# Mutating a minibinder against a JAB domain-containing protein

Target, a JAB domain-containing protein from Hyphomicrobiales: MADAAIQAQSADARFRVIVETGALDLMLSNTRAAKDRETGGILIGHIDNEGRAVIREATGKPRGSIFGWYTFVRKTAGLGALLKRRWRENQYYLGEWHSHPGMPPVPGGQDRSTMRAIAADGAYCCPEPILLIVGGRDGSREISITVFLSNGDAVQLR

Starting binder, 66 residues: SKLQELLAEKERKRAERMALNEKMKASEPTEEQKQELAKMRVEFGKILNKLMAQIEKEEAEEEAKQ

The binder's two helices lie across a target surface that includes a loop around Arg14, a stretch from Gly122 to Glu128, and a helix bearing Lys84, Trp87 and Arg88. None of these binders has been made or tested, so all structures and outcomes are computed. Every mutation is in the binder, and each design is built from, and compared with, the best design so far.

## Leu51Ala

Q: Leu51, in helix 2, makes no steady target contact. After Leu51Ala, how well is the binder predicted to bind?

A: Far less well. No reliable bound arrangement emerges, and Leu51 stays. Its hydrophobic bulk may support the helices, which direct contacts would not reveal.

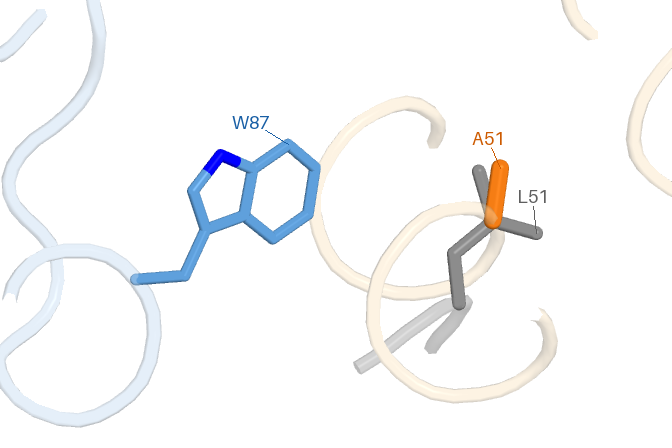
Leu51Ala near target Trp87, with the old side chain gray, the new one orange and target residues blue. The close-ups each come from a single predicted structure, whose polar contacts are dashed; the text counts only contacts that most of the models share.

## Leu3Phe

Q: Leu3, early in helix 1, has no steady target partner. Would Leu3Phe hurt the predicted grip?

A: No, it should hold steady. Phe3 meets target Tyr70, and binder Ile55 and Glu58 reach target Arg74, but these peripheral contacts seem to add little. Leu3 stays.

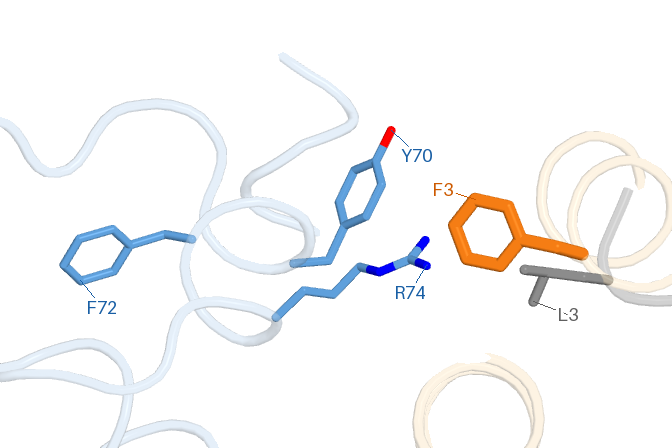
Leu3Phe with target Tyr70, Phe72 and Arg74.

## Arg17Ile

Q: Arg17, in helix 1, lies against target Pro127 and forms a salt bridge with target Glu128. True or false: Arg17Ile is predicted to favor binding.

A: True, and it is carried forward. Ile17 touches both residues without the salt bridge, and binder Phe44 gains contact with target Cys125. A compact hydrophobic side chain may suit the proline ring better than a long, charged one.

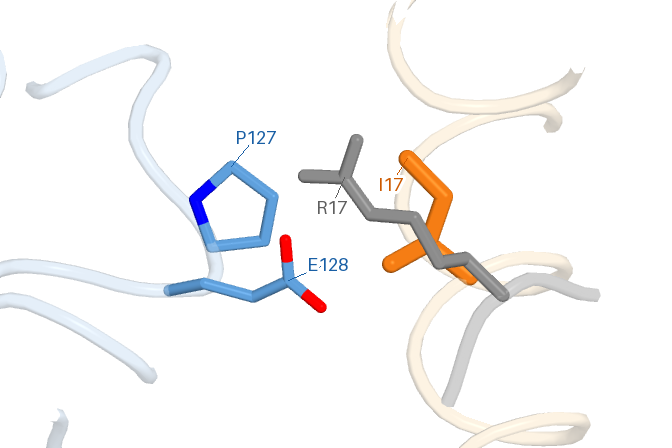
Arg17Ile with target Pro127 and Glu128.

## Glu11Tyr

Q: Glu11, in helix 1, only grazes target Gly122. After Glu11Tyr, how well is the binder predicted to bind?

A: Far less well, so Glu11 stays. Tyr11 finds no steady partner, and binder Asn21 loses its hydrogen bond to target Arg14. These small changes do not explain so large a drop.

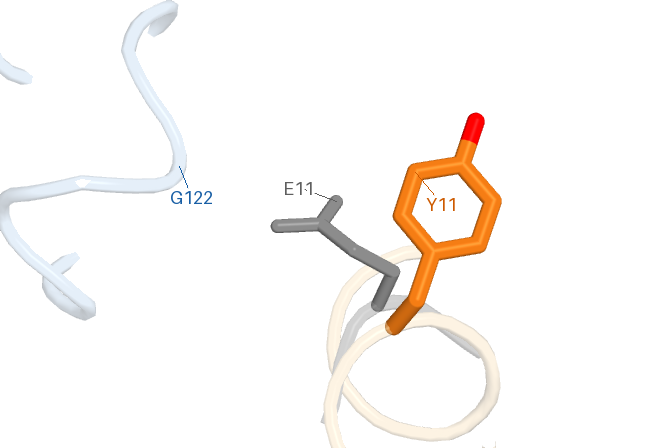
Glu11Tyr with target Gly122.

## Asn49Lys

Q: Asn49, in helix 2, touches target Asn90 and hydrogen-bonds to target Tyr92. Would Asn49Lys hurt the predicted grip?

A: No, it should improve it, and Lys49 is kept. Lysine merely brushes target Asn90, so the contacts do not explain the gain. Its greater preference for helices may help.

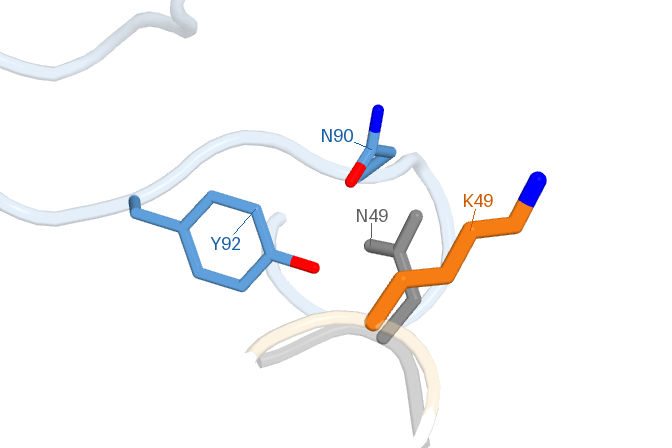
Asn49Lys with target Asn90 and Tyr92.

## Lys34Ala

Q: Lys34, in helix 2, hydrogen-bonds to the backbone of target Asp12 and rests against target Arg14. True or false: Lys34Ala is predicted to favor binding.

A: False; it should disfavor binding, and Lys34 stays. Ala34 touches target Ala13 but has no side-chain hydrogen-bond donor, which probably loosens the hold on this loop.

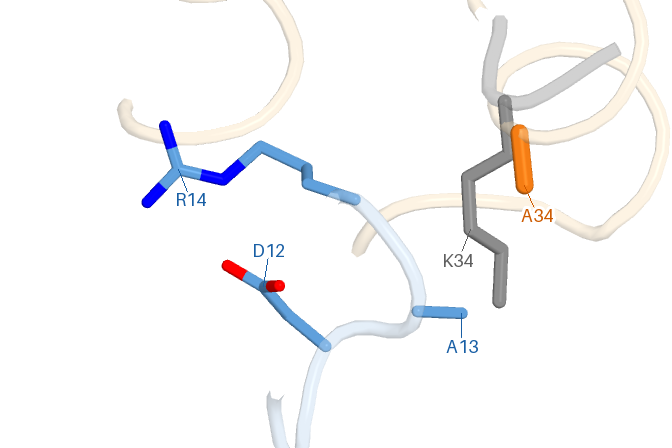
Lys34Ala with target Asp12, Ala13 and Arg14.

## Leu7Gln + Lys34Arg + Ile55Phe

Q: Leu7 has no steady target contact, Lys34 holds the target's Asp12 loop, and Ile55 touches target Trp87. After Leu7Gln + Lys34Arg + Ile55Phe, how well is the binder predicted to bind?

A: Less well, and all three are dropped. Gln7 finds no partner, Arg34 preserves the hydrogen bond, and Phe55 meets target Tyr70 instead of Trp87. Leaving the tryptophan could matter, but no mutation can be singled out.

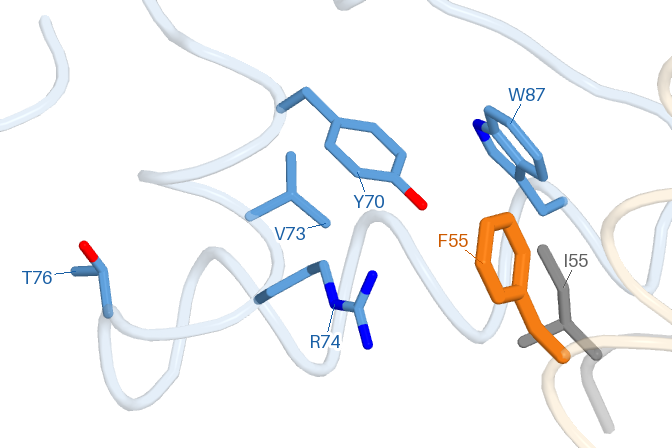
Ile55Phe with target Tyr70, Arg74 and Trp87.

## Ile17Leu

Q: Ile17 sits against target Pro127 and Glu128. Would Ile17Leu hurt the predicted grip?

A: Yes, it should weaken it, so Ile17 stays. Leu17 keeps target Glu128 but loses Pro127, and binder Arg14 loses its hold on target Ala119 and Gly122. Shape seems to matter: isoleucine branches nearer the backbone, which may fit the proline better.

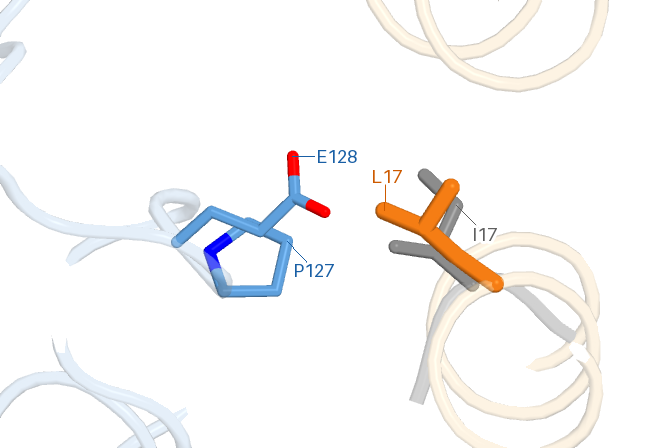
Ile17Leu with target Pro127 and Glu128.

## Gln35Glu

Q: Gln35, in helix 2, makes no steady target contact. True or false: Gln35Glu is predicted to favor binding.

A: False; binding should be about the same. Glu35 also has no partner, so its charge probably faces solvent. Gln35 stays.

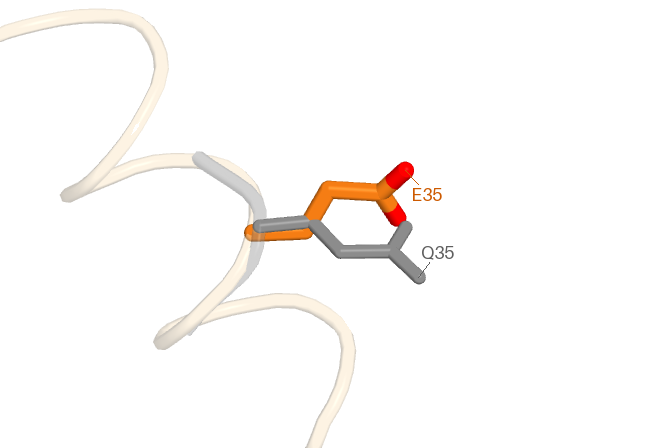
Gln35Glu, with no target residue close enough to draw.

## Glu56Ser

Q: Glu56, in helix 2, touches target Trp87 and forms a salt bridge with target Arg88. After Glu56Ser, how well is the binder predicted to bind?

A: About as well as before, and Glu56 stays. Ser56 only skims target Arg88. The salt bridge may be worth little where water competes for the charges, or new contacts, such as binder Met52 with target Trp69, may compensate.

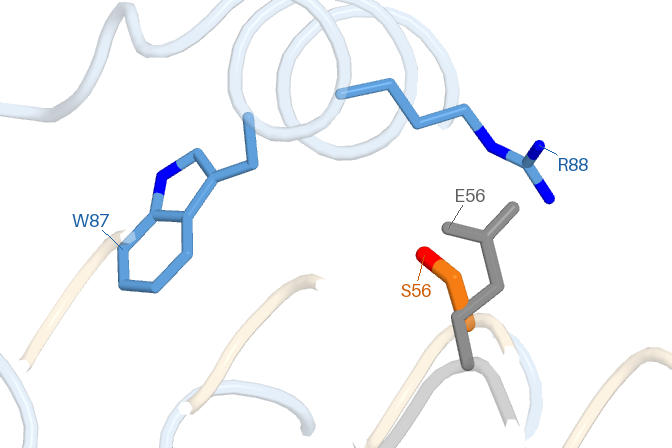
Glu56Ser with target Trp87 and Arg88.

## Lys10Thr

Q: Lys10, in helix 1, hydrogen-bonds to the backbone of target Gly122 and lies against target Cys125. Would Lys10Thr hurt the predicted grip?

A: Yes, it should weaken it, so Lys10 stays. Thr10 hardly reaches target Cys125 and is probably too short to make the hydrogen bond.

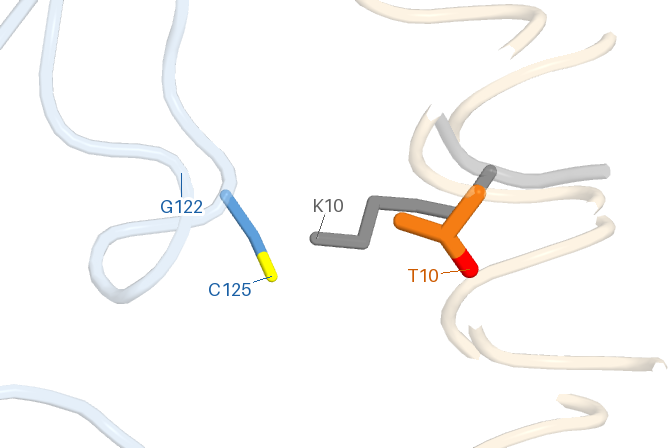
Lys10Thr with target Gly122 and Cys125.

## Arg41Asn + Phe44Gln + Met52Tyr

Q: In helix 2, Arg41 touches target Phe15, hydrogen-bonds to the target's Arg14 backbone and pairs with its Glu128. Phe44 covers target Cys125 and Pro127, and Met52 touches target Trp87. True or false: Arg41Asn + Phe44Gln + Met52Tyr is predicted to favor binding.

A: False; it should strongly disfavor binding, and the set is dropped. The model finds no dependable placement. Losing a charge, making a hydrophobic contact polar and adding a rigid ring could each contribute.

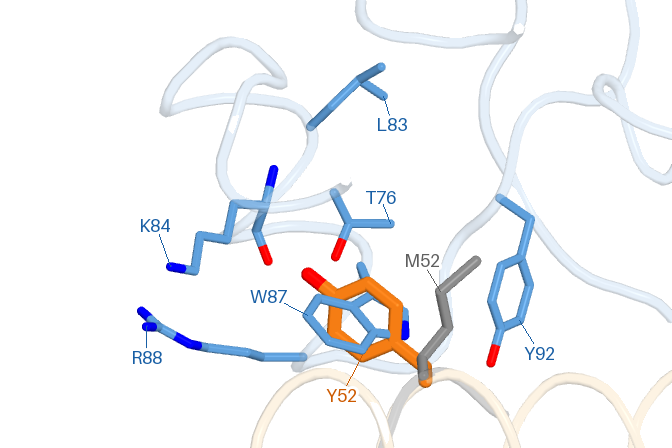
Met52Tyr, laid onto the earlier design's pose, with target Lys84, Trp87, Arg88 and Tyr92.

## Leu48Phe + Met52Leu + Glu56Gln

Q: Leu48 contacts target Tyr92 and Cys125, Met52 contacts target Trp87, and Glu56 pairs with target Arg88. After Leu48Phe + Met52Leu + Glu56Gln, how well is the binder predicted to bind?

A: Far less well, and none is kept. Phe48 and Leu52 retain their partners, while Gln56 loses the salt bridge. The binder shifts, and its Ile17 leaves target Pro127 and Glu128. Since Glu56Ser was tolerated, the reshaped hydrophobic pair is the likelier cause, though neither change is isolated.

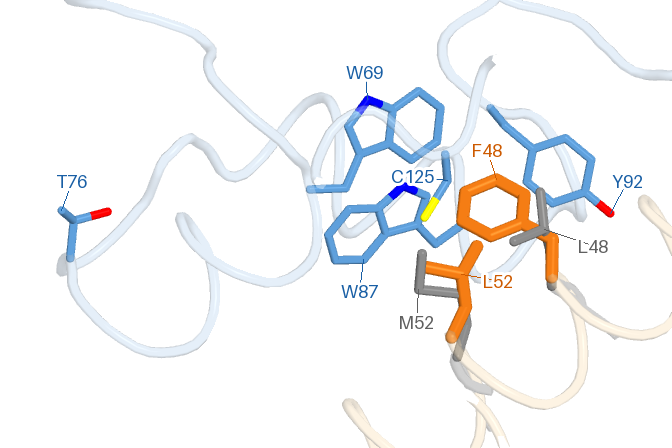
Leu48Phe + Met52Leu with target Trp87, Tyr92 and Cys125.

## Met18Val + Lys25Ser + Leu51Ile

Q: Met18 touches target Pro127, Lys25 forms a salt bridge with target Asp153, and Leu51 has no steady partner. Would Met18Val + Lys25Ser + Leu51Ile hurt the predicted grip?

A: No, it should improve it, and all three are carried forward. Val18 grazes target Pro127 and Ser150, Ser25 hydrogen-bonds to target Arg14 and Asp153, and Ile51 reaches target Trp87. Binder Asn21 also gains hydrogen bonds to target Arg14. Both the polar network and the tryptophan contact may help, but the credit cannot be divided.

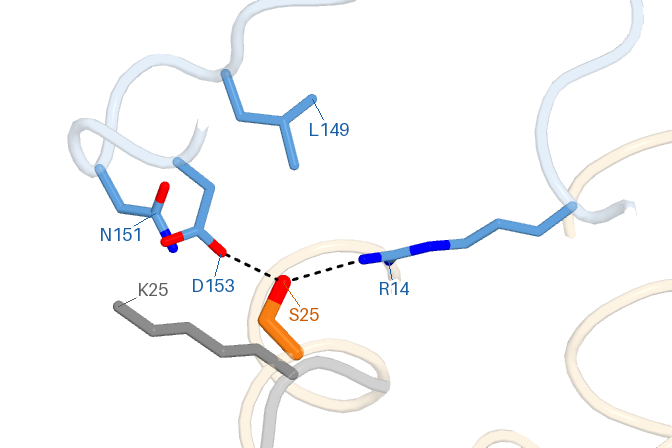
Lys25Ser with target Arg14, Leu149, Asn151 and Asp153.

## Lys34Glu

Q: Lys34 still bonds to the backbone of target Asp12 and touches target Arg14. True or false: Lys34Glu is predicted to favor binding.

A: False; it should disfavor binding, and Lys34 stays. Glu34 loses both contacts and brings negative charge near target Asp12. Alanine also fared worse, so the missing hydrogen bond may matter alongside repulsion.

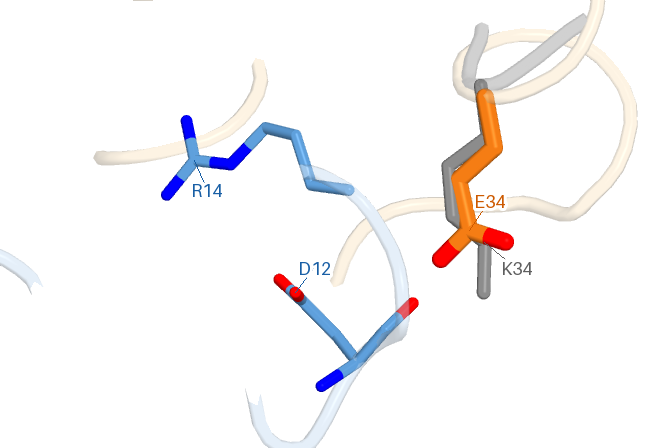
Lys34Glu with target Asp12 and Arg14.

## Asn21Pro

Q: Asn21, in helix 1, hydrogen-bonds to target Arg14 and Glu128 and touches target Leu149. After Asn21Pro, how well is the binder predicted to bind?

A: Far less well, so Asn21 stays. Pro21 makes only glancing contact with target Arg14, and binder Ser25 loses its hydrogen bonds too. Proline lacks a polar side chain and a backbone NH, so it probably both breaks the network and distorts the helix.

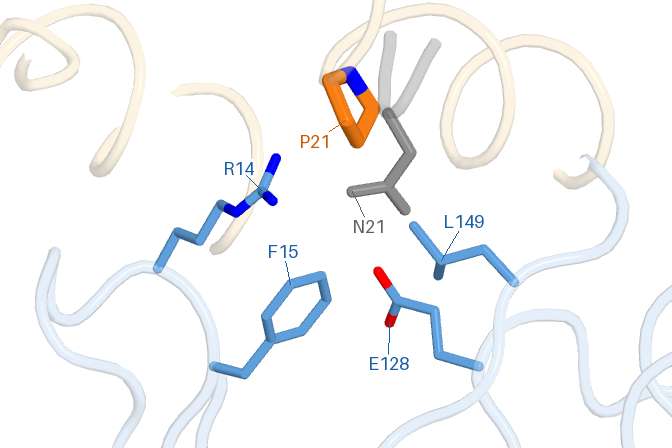
Asn21Pro with target Arg14, Phe15, Glu128 and Leu149.

## The overall best design

The best design carries Arg17Ile + Met18Val + Lys25Ser + Asn49Lys + Leu51Ile. It is predicted to bind far better than the start, with a confidently modelled interface.

Final sequence: SKLQELLAEKERKRAEIVALNEKMSASEPTEEQKQELAKMRVEFGKILKKIMAQIEKEEAEEEAKQ

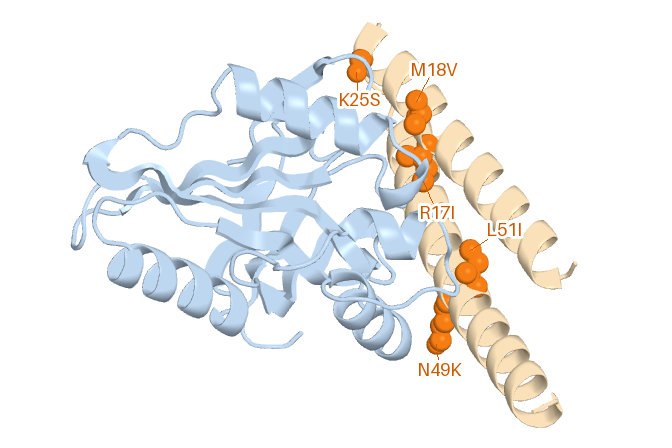
The final complex, with the target pale blue, the binder pale orange and side chains that differ from the start as orange spheres.

## What this target wants

In helix 1, the predictions favor a long hydrogen-bond donor at position 10 for the target's Gly122 backbone, and isoleucine at 17 against target Pro127. Polar Asn21 and Ser25 link target Arg14, Glu128 and Asp153.

In helix 2, they favor lysine at 34 for the target's Asp12 loop, and lysine over asparagine at 49. Arg41 pairs with target Glu128, while hydrophobic Phe44, Leu48, Ile51 and Met52 cover target Pro127, Cys125, Tyr92 and Trp87, although support for these residues comes largely from combined mutations. Positions 3, 35 and 56 tolerate the single changes tried.

The predictions argue against threonine at 10, tyrosine at 11, leucine at 17, proline at 21, alanine or glutamate at 34, alanine at 51, and reshaping several of helix 2's hydrophobic contacts at once.